Tuning a nanobody against a winged helix-turn-helix protein from Halieaceae

The target, a winged helix-turn-helix domain-containing protein from Halieaceae (possibly just one domain of it): MVRFRIGTVDFFPEAYEVRVAGKPERMQPQVRNVLLCLVRNRGEVVSRETLMKEAWNGRYATDECLTRCIYLLRKQLRDNGLLETVPRIGYCLHNQGHADAPAPPVPPPFTQDPGKRERQPPGSSWFC

The starting binder, a 120-residue nanobody (VHH): QVQLQESGGGLVQAGGSLRLSCAASGSLESILYMGWYRQAPGKQRELVAAILVRGETNYANSVKGRFTISRDNAANTVYLQMNSLKPEDTAVYYCNVLILGAGGKLLRYWGQGTQVTVSS

Computed backbone of the complex, before any changes:
Amino acid sequence: MVRFRIGTVDFFPEAYEVRVAGKPERMQPQVRNVLLCLVRNRGEVVSRETLMKEAWNGRYATDECLTRCIYLLRKQLRDNGLLETVPRIGYCLHNQGHADAPAPPVPPPFTQDPGKRERQPPGSSWFC
Amino acid sequence: QVQLQESGGGLVQAGGSLRLSCAASGSLESILYMGWYRQAPGKQRELVAAILVRGETNYANSVKGRFTISRDNAANTVYLQMNSLKPEDTAVYYCNVLILGAGGKLLRYWGQGTQVTVSS
Repeated sequence: MVRFRIGTVDFFPEAYEVRVAGKPERMQPQVRNVLLCLVRNRGEVVSRETLMKEAWNGRYATDECLTRCIYLLRKQLRDNGLLETVPRIGYCLHNQGHADAPAPPVPPPFTQDPGKRERQPPGSSWFC
Repeated sequence: QVQLQESGGGLVQAGGSLRLSCAASGSLESILYMGWYRQAPGKQRELVAAILVRGETNYANSVKGRFTISRDNAANTVYLQMNSLKPEDTAVYYCNVLILGAGGKLLRYWGQGTQVTVSS
């Protein structure tokens, strides 16, 4: 059975449950779907739009539905600090065992060619 | 890729002020969000302030009314003005940028951090 460790909590997506100190807790299906999406993208910011699209399998969801799921999820994770809110953008589930540190520093640019990457066209200059 | 250079940290007495700067360079297209995080020893990293591409700002409750995030469009720089500093504000402050990448992927970049120390 697939298991993901999130701090001191174990997540079993196939069983729709988490285990805290070895005791199982049932997850509401939408809360489980939100967590699975975050785990699959662990360490990365997932937009609200992507979470709503993937966790609701393309069905309509409101921002309030997602906000409620995040609230319930934080309680089941025992408020362990690994689930970050990125204001107005989305959420990030941090890697195991690093809740009190920032993401690792970006490597020096010498490891990549900064001038060769294709960019999406900018909308408007955010520094204008 | 994006490089971030923080500056303006240092030692200051309680009640004093500091201004942090974060200069961004490299491939700066499609920036969605730029912000400041801080981490004190033994504590979790926390968001301090952010400014979104549309100019909206967000602040941690512990800094509202004392800190102001702003930007300089010509310099590709965001600032954090920190007034009425308290010993509790002592931390390493990190600049952070979030970019919309290819395929709609969100990419996050961090600076190396600057130390702010507030003595009583």

The site included strand residues Glu84, Val86 and Ile89 of the target, along with loop residues such as Glu44, Val45, Ser47, Pro87 and Arg88. That gave the binder a mostly nonpolar patch to cover, with charges of both signs beside it. The starting nanobody approached it with all three CDRs and part of its framework, and also touched the target's Trp126 and Phe127 near the end of the chain.

Every structure and binding effect here was predicted by computation, and nothing was measured in an experiment. Residues are numbered sequentially along each chain, not by an antibody scheme. Each variant was made from the best design so far and compared with it, and all substitutions were in the binder.

1. Y109L, in CDR3, was predicted to destabilize the complex. Neither tyrosine nor leucine had a consistent contact with the target at this position. However, the binder shifted, and its Tyr33 lost contact with the target's Pro87. The ring may have helped support the CDR3 loop, though the contacts alone did not establish a cause. Tyr109 was retained.

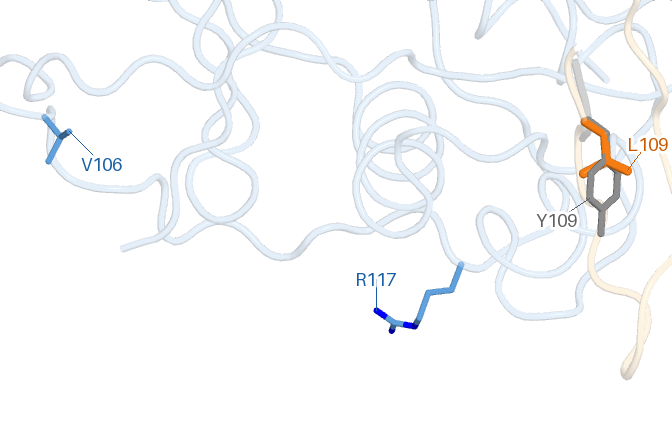
Y109L near the target's Val106 and Arg117, with the old side chain in gray, the new one in orange and target residues in blue. Throughout, dashed lines are the polar contacts of just the one model drawn; the text counts only contacts that most of the models share.

2. With N58K, in CDR2, the modelled interface deteriorated. The asparagine had rested against the target's Pro87. After a shift of the binder, the lysine lay against the target's Arg88 and Phe110 instead, bringing two positive charges close together. Repulsion and the loss of the proline contact were both plausible costs, and Asn58 stayed.

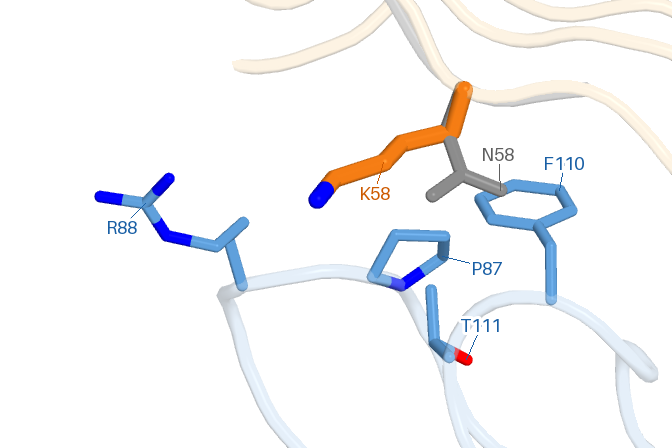
N58K with the target's Pro87, Arg88, Phe110 and Thr111, the earlier binder superimposed on the new model.

3. E29R, in CDR1, left the predicted stability about the same. Neither side chain held a lasting contact with the target, so the charge reversal had no obvious partner to attract or repel. The binder did adopt a different placement, which the local contacts did not explain. The substitution was not carried forward.

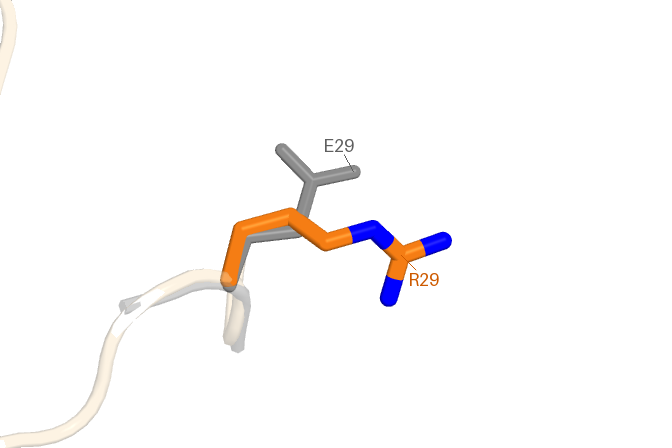
E29R with the earlier binder superimposed on the new model and no target residue near enough to draw.

4. The modelled interface was about as good after Y33W, in CDR1, as before it. The tyrosine had covered the target's Val86 and Pro87. With the binder docked differently, the tryptophan lay against Val86 and Ile89 and hydrogen-bonded to the backbone of Pro87. This nonpolar patch could apparently accommodate a larger aromatic ring, but the added surface and hydrogen bond brought no net gain. Tyr33 remained in place.

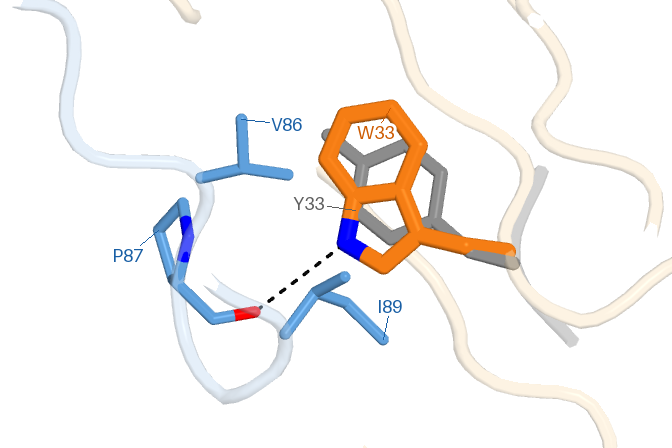
Y33W beside the target's Val86, Pro87 and Ile89.

5. L32Q, in CDR1, was predicted to stabilize the complex. Both leucine and glutamine only grazed the target's Ile89, and as the binder shifted, its Leu98 lost contact with that same residue. The direct contacts therefore did not account for the gain. A polar side chain may simply have suited this marginal position, or altered how the loop sat. This variant became the best design so far, and Gln32 was carried forward.

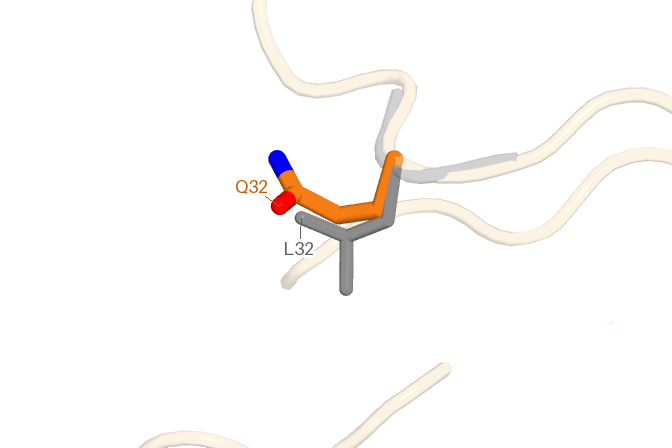
L32Q with the earlier binder overlaid on the new model and no target residue close enough to show.

6. N58D, in CDR2, made no appreciable difference to the predicted stability. The aspartate kept the asparagine's contact with the target's Pro87 and, with some movement of the binder, added contact and a salt bridge with Arg88. A negative charge was thus tolerated where lysine had been unfavorable. The salt bridge may have only repaid the cost of drawing the charged groups away from water. Asn58 was kept.

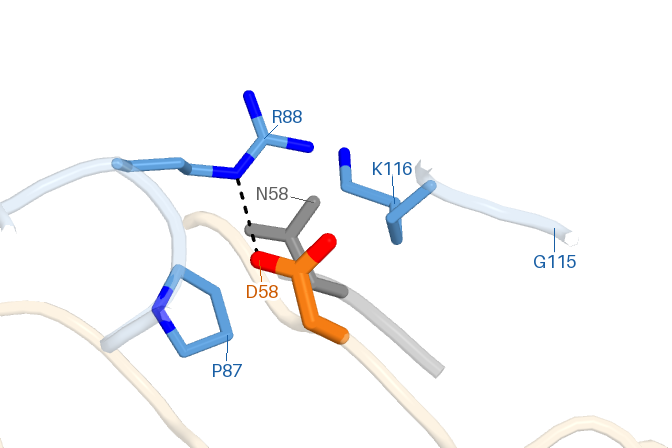
N58D with the target's Pro87, Arg88, Gly115 and Lys116.

7. Y33R, in CDR1, was predicted to destabilize the complex severely. In the best design so far, the tyrosine covered the target's Val86, Pro87 and Ile89. With arginine, the binder could not be placed reliably, so no new contacts could be interpreted. A likely explanation was that a flexible, charged side chain made a poor substitute for a flat ring over nonpolar residues. The substitution was dropped.

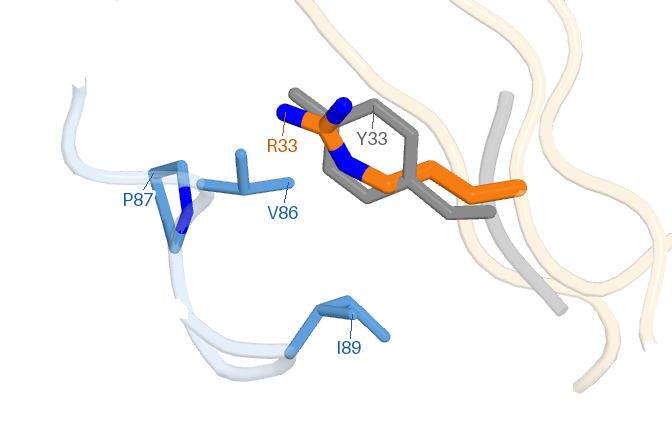
Y33R alongside the target's Val86, Pro87 and Ile89.

8. With E56Y, in CDR2, the modelled interface held roughly steady. The glutamate had both leaned against the target's Arg88 and formed a salt bridge with it. The tyrosine kept the contact in a shifted complex but could not form the salt bridge. Aromatic rings often sit well against arginine, so one interaction may have replaced the other, or the charge pair may have contributed little. Glu56 stayed.

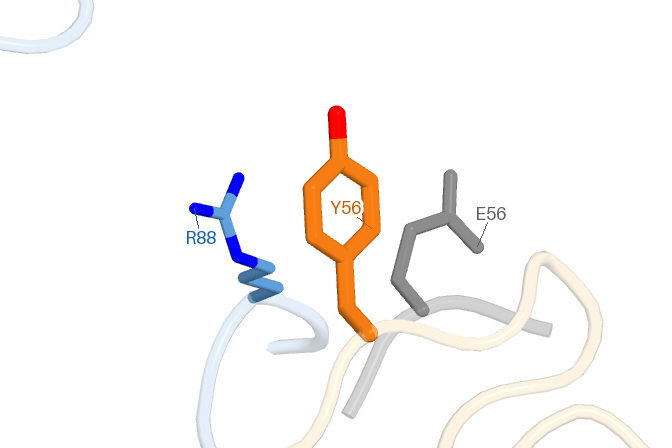
E56Y next to the target's Arg88.

9. Q32R, in CDR1, was predicted neither to stabilize nor to destabilize the complex noticeably. The binder moved somewhat, and arginine, like glutamine, only brushed the target's Ile89. Two quite different polar residues had now performed similarly here, which suggested that the earlier gain came more from replacing leucine than from anything specific to glutamine. Gln32 was retained.

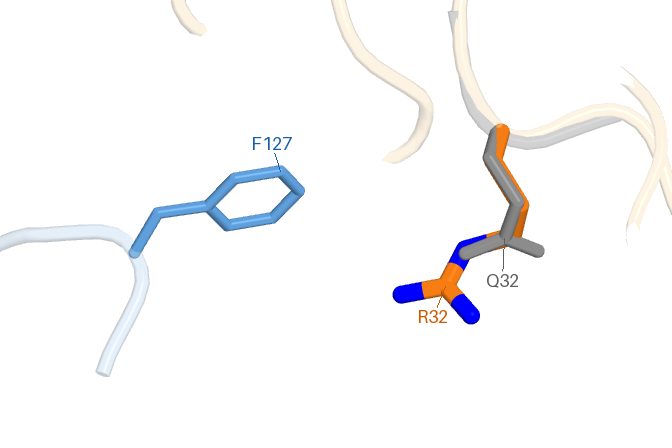
Q32R with the target's Phe127, the earlier binder superimposed on the new model.

10. The modelled interface deteriorated with Y33E, in CDR1. Where the tyrosine had covered the target's Val86, Pro87 and Ile89, the glutamate hardly reached them. The binder shifted, its Asn58 gained a hydrogen bond to the target's Arg88, and its Leu98 regained contact with Ile89, but these did not compensate. Since both charges had fared poorly at position 33, the patch seemed to need broad nonpolar cover. Tyr33 stayed.

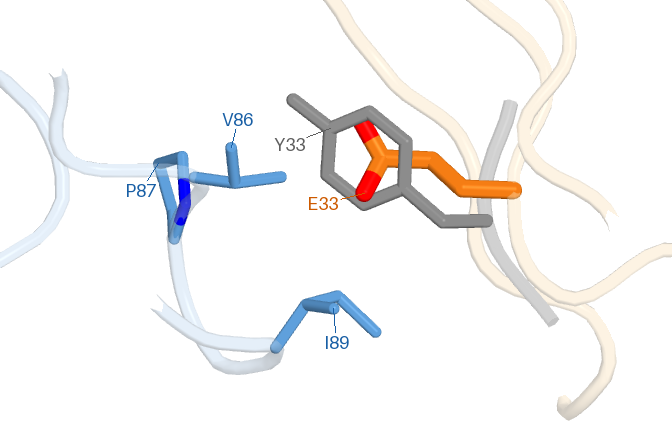
Y33E beside the target's Val86, Pro87 and Ile89.

11. L52A, in CDR2, was predicted to destabilize the complex. The leucine had lain against the target's Arg88, whose long hydrocarbon stem can make a good partner for a nonpolar side chain. Alanine made no persistent contact, presumably because it was too short. The binder's Leu98 picked up the target's Ile89 as the complex shifted, without making up the difference. Leu52 was kept.

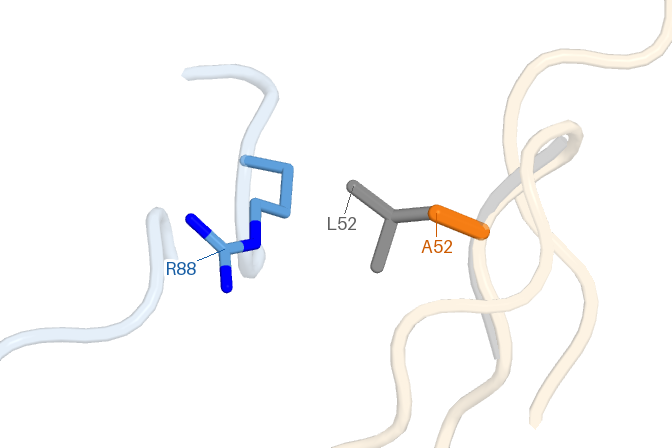
L52A near the target's Arg88, with the earlier binder overlaid on the new model.

12. After L52Y, in CDR2, the modelled interface deteriorated. The tyrosine extended leucine's contact with the target's Arg88 to Pro87 and Ile89, and hydrogen-bonded to the Pro87 backbone. In the shifted complex, the binder's Leu98 also reached Ile89 and its Arg108 reached the target's Val45. However, the binder's Tyr33 came away from Pro87 and its Glu56 no longer rested against Arg88. The larger ring may have won its contacts by crowding its neighbors, and it was not adopted.

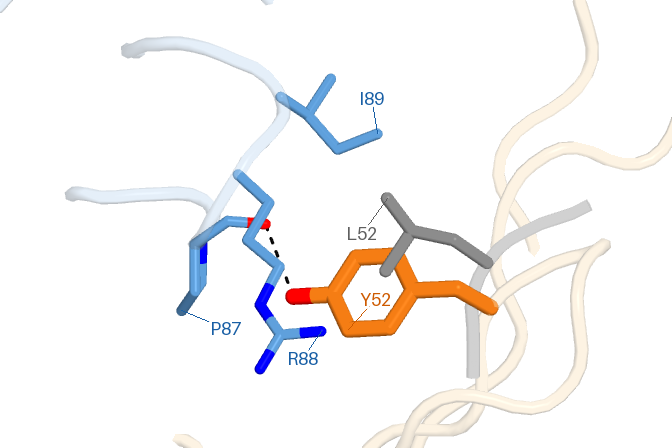
L52Y with the target's Pro87, Arg88 and Ile89.

13. L52R, in CDR2, was predicted to make the complex less stable. The binder shifted, and the arginine still touched the target's Arg88, but it placed a like charge next to it, much as lysine had at position 58. With smaller, bulkier and positively charged replacements all unfavorable, position 52 appeared to prefer a medium-sized nonpolar side chain. Leu52 remained.

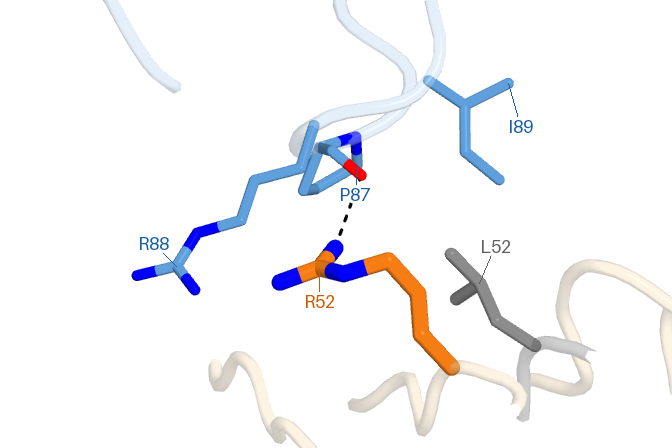
L52R with the target's Pro87, Arg88 and Ile89.

14. The modelled interface deteriorated sharply with L106T, in CDR3. The leucine had sat against the target's Val45 and Ser47. The shorter, more polar threonine kept only a glancing contact with Val45, and the binder settled into a different arrangement. This suggested that leucine's reach and nonpolar surface helped anchor CDR3 on that target loop. Leu106 was retained.

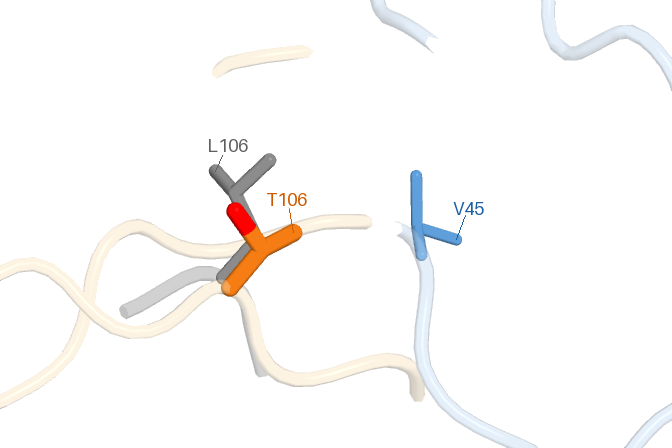
L106T near the target's Val45, the earlier binder superimposed on the new model.

15. Y33F, in CDR1, improved the modelled interface. Without the hydroxyl, the ring still lay against the target's Val86 and Ile89, though no longer against Pro87. The binder shifted, and its Arg108 gained contact with the target's Val45. All three aromatic residues had done better here than the charged ones, and phenylalanine may have fitted best because it covered the patch without bringing a polar group onto it. This variant, carrying Gln32 and Phe33, became the best design so far.

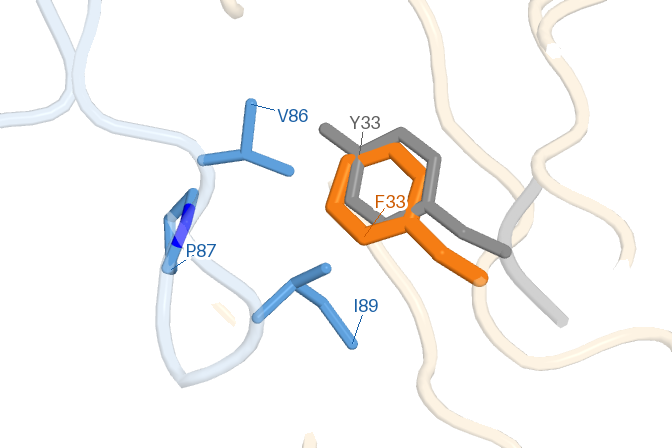
Y33F beside the target's Val86, Pro87 and Ile89.

16. R108Y, in CDR3, was predicted to destabilize the complex greatly. The arginine had formed a salt bridge with the target's Glu84 while also resting against Val45. With tyrosine, no trustworthy binding arrangement emerged. Loss of the charge pair was a likely cause, although a poor fit of the rigid ring could also have contributed. Arg108 stayed.

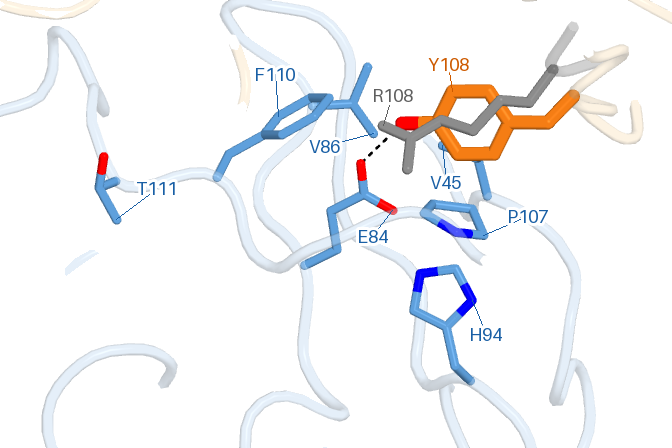
R108Y among the target's Val45, Glu84, Val86, His94, Pro107, Phe110 and Thr111.

17. With L98F, in CDR3, the modelled interface deteriorated. The leucine had contacted the target's Val45, and the phenylalanine contacted both Val45 and Val86. As the binder shifted, however, its Leu106 left Val45 and met the target's Ile89 instead. The ring may have been too bulky for the space, displacing a neighbor that the L106T variant had suggested was important. The substitution was not kept.

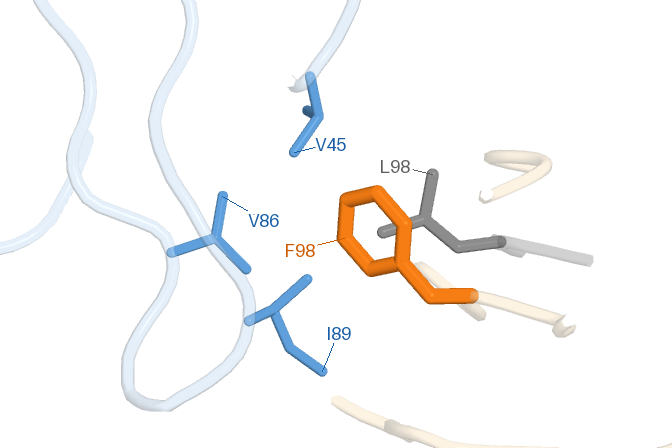
L98F with the target's Val45, Val86 and Ile89.

18. L98I, in CDR3, was predicted to stabilize the complex. The binder shifted, and leucine's firm contact with the target's Val45 gave way to light contacts with Val45 and Val86. More direct contact was therefore not the explanation. Isoleucine branches closer to the backbone and may have steadied CDR3 or left its neighbors more room, which would also fit the result with phenylalanine. This variant became the best design so far.

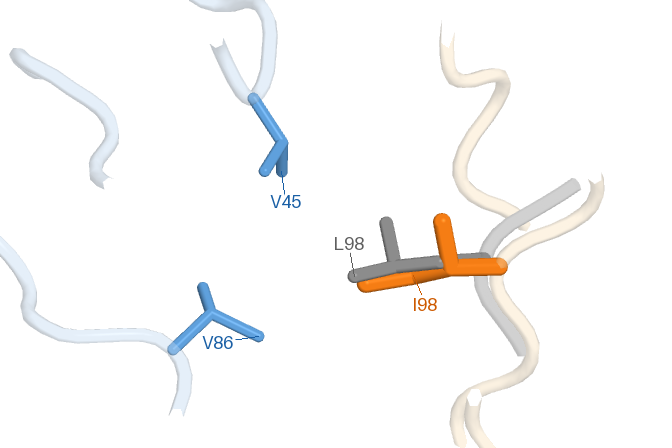
L98I near the target's Val45 and Val86, with the earlier binder overlaid on the new model.

The best design overall combined L32Q, Y33F and L98I. Its modelled interface was greatly improved over the starting one and was predicted with confidence.

Its sequence: QVQLQESGGGLVQAGGSLRLSCAASGSLESIQFMGWYRQAPGKQRELVAAILVRGETNYANSVKGRFTISRDNAANTVYLQMNSLKPEDTAVYYCNVIILGAGGKLLRYWGQGTQVTVSS

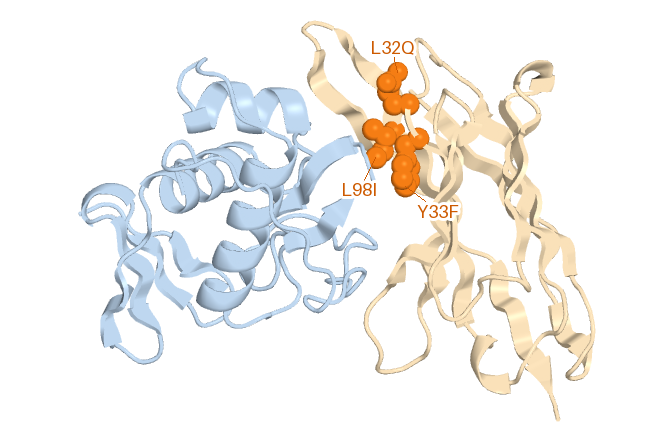
The whole final complex, with the target in pale blue, the binder in pale orange and the side chains that differ from the start as orange spheres.

For this target, the predictions favored well-fitted nonpolar side chains on the hydrophobic surface and positive charges facing its glutamates. Binder position 33 did best with an aromatic ring, preferably phenylalanine, over the target's Val86 and Ile89. Leucine was preferred at 52, against the target's Arg88 and Ile89, and at 106, against Val45 and Ser47. Arginine was favored at 108, where it paired with the target's Glu84 and lay against Val45. The binder's Tyr37 also hydrogen-bonded to Glu84, its Lys105 paired with Glu44 and its Leu47 rested on Pro87, but these three positions were never varied.

Around those contacts, the predictions favored a polar residue at binder position 32, isoleucine at 98, and asparagine or aspartate at 58. They disfavored either charge at 33, positive charges at 52 or 58 beside the target's Arg88, large rings at 52, 98 or 108, and shorter side chains at 52 or 106. Tyrosine was also preferred over leucine at 109, despite having no lasting target contact. Extra contacts alone were a poor guide, since the favored side chains seemed to be those that suited their patch without displacing their neighbors.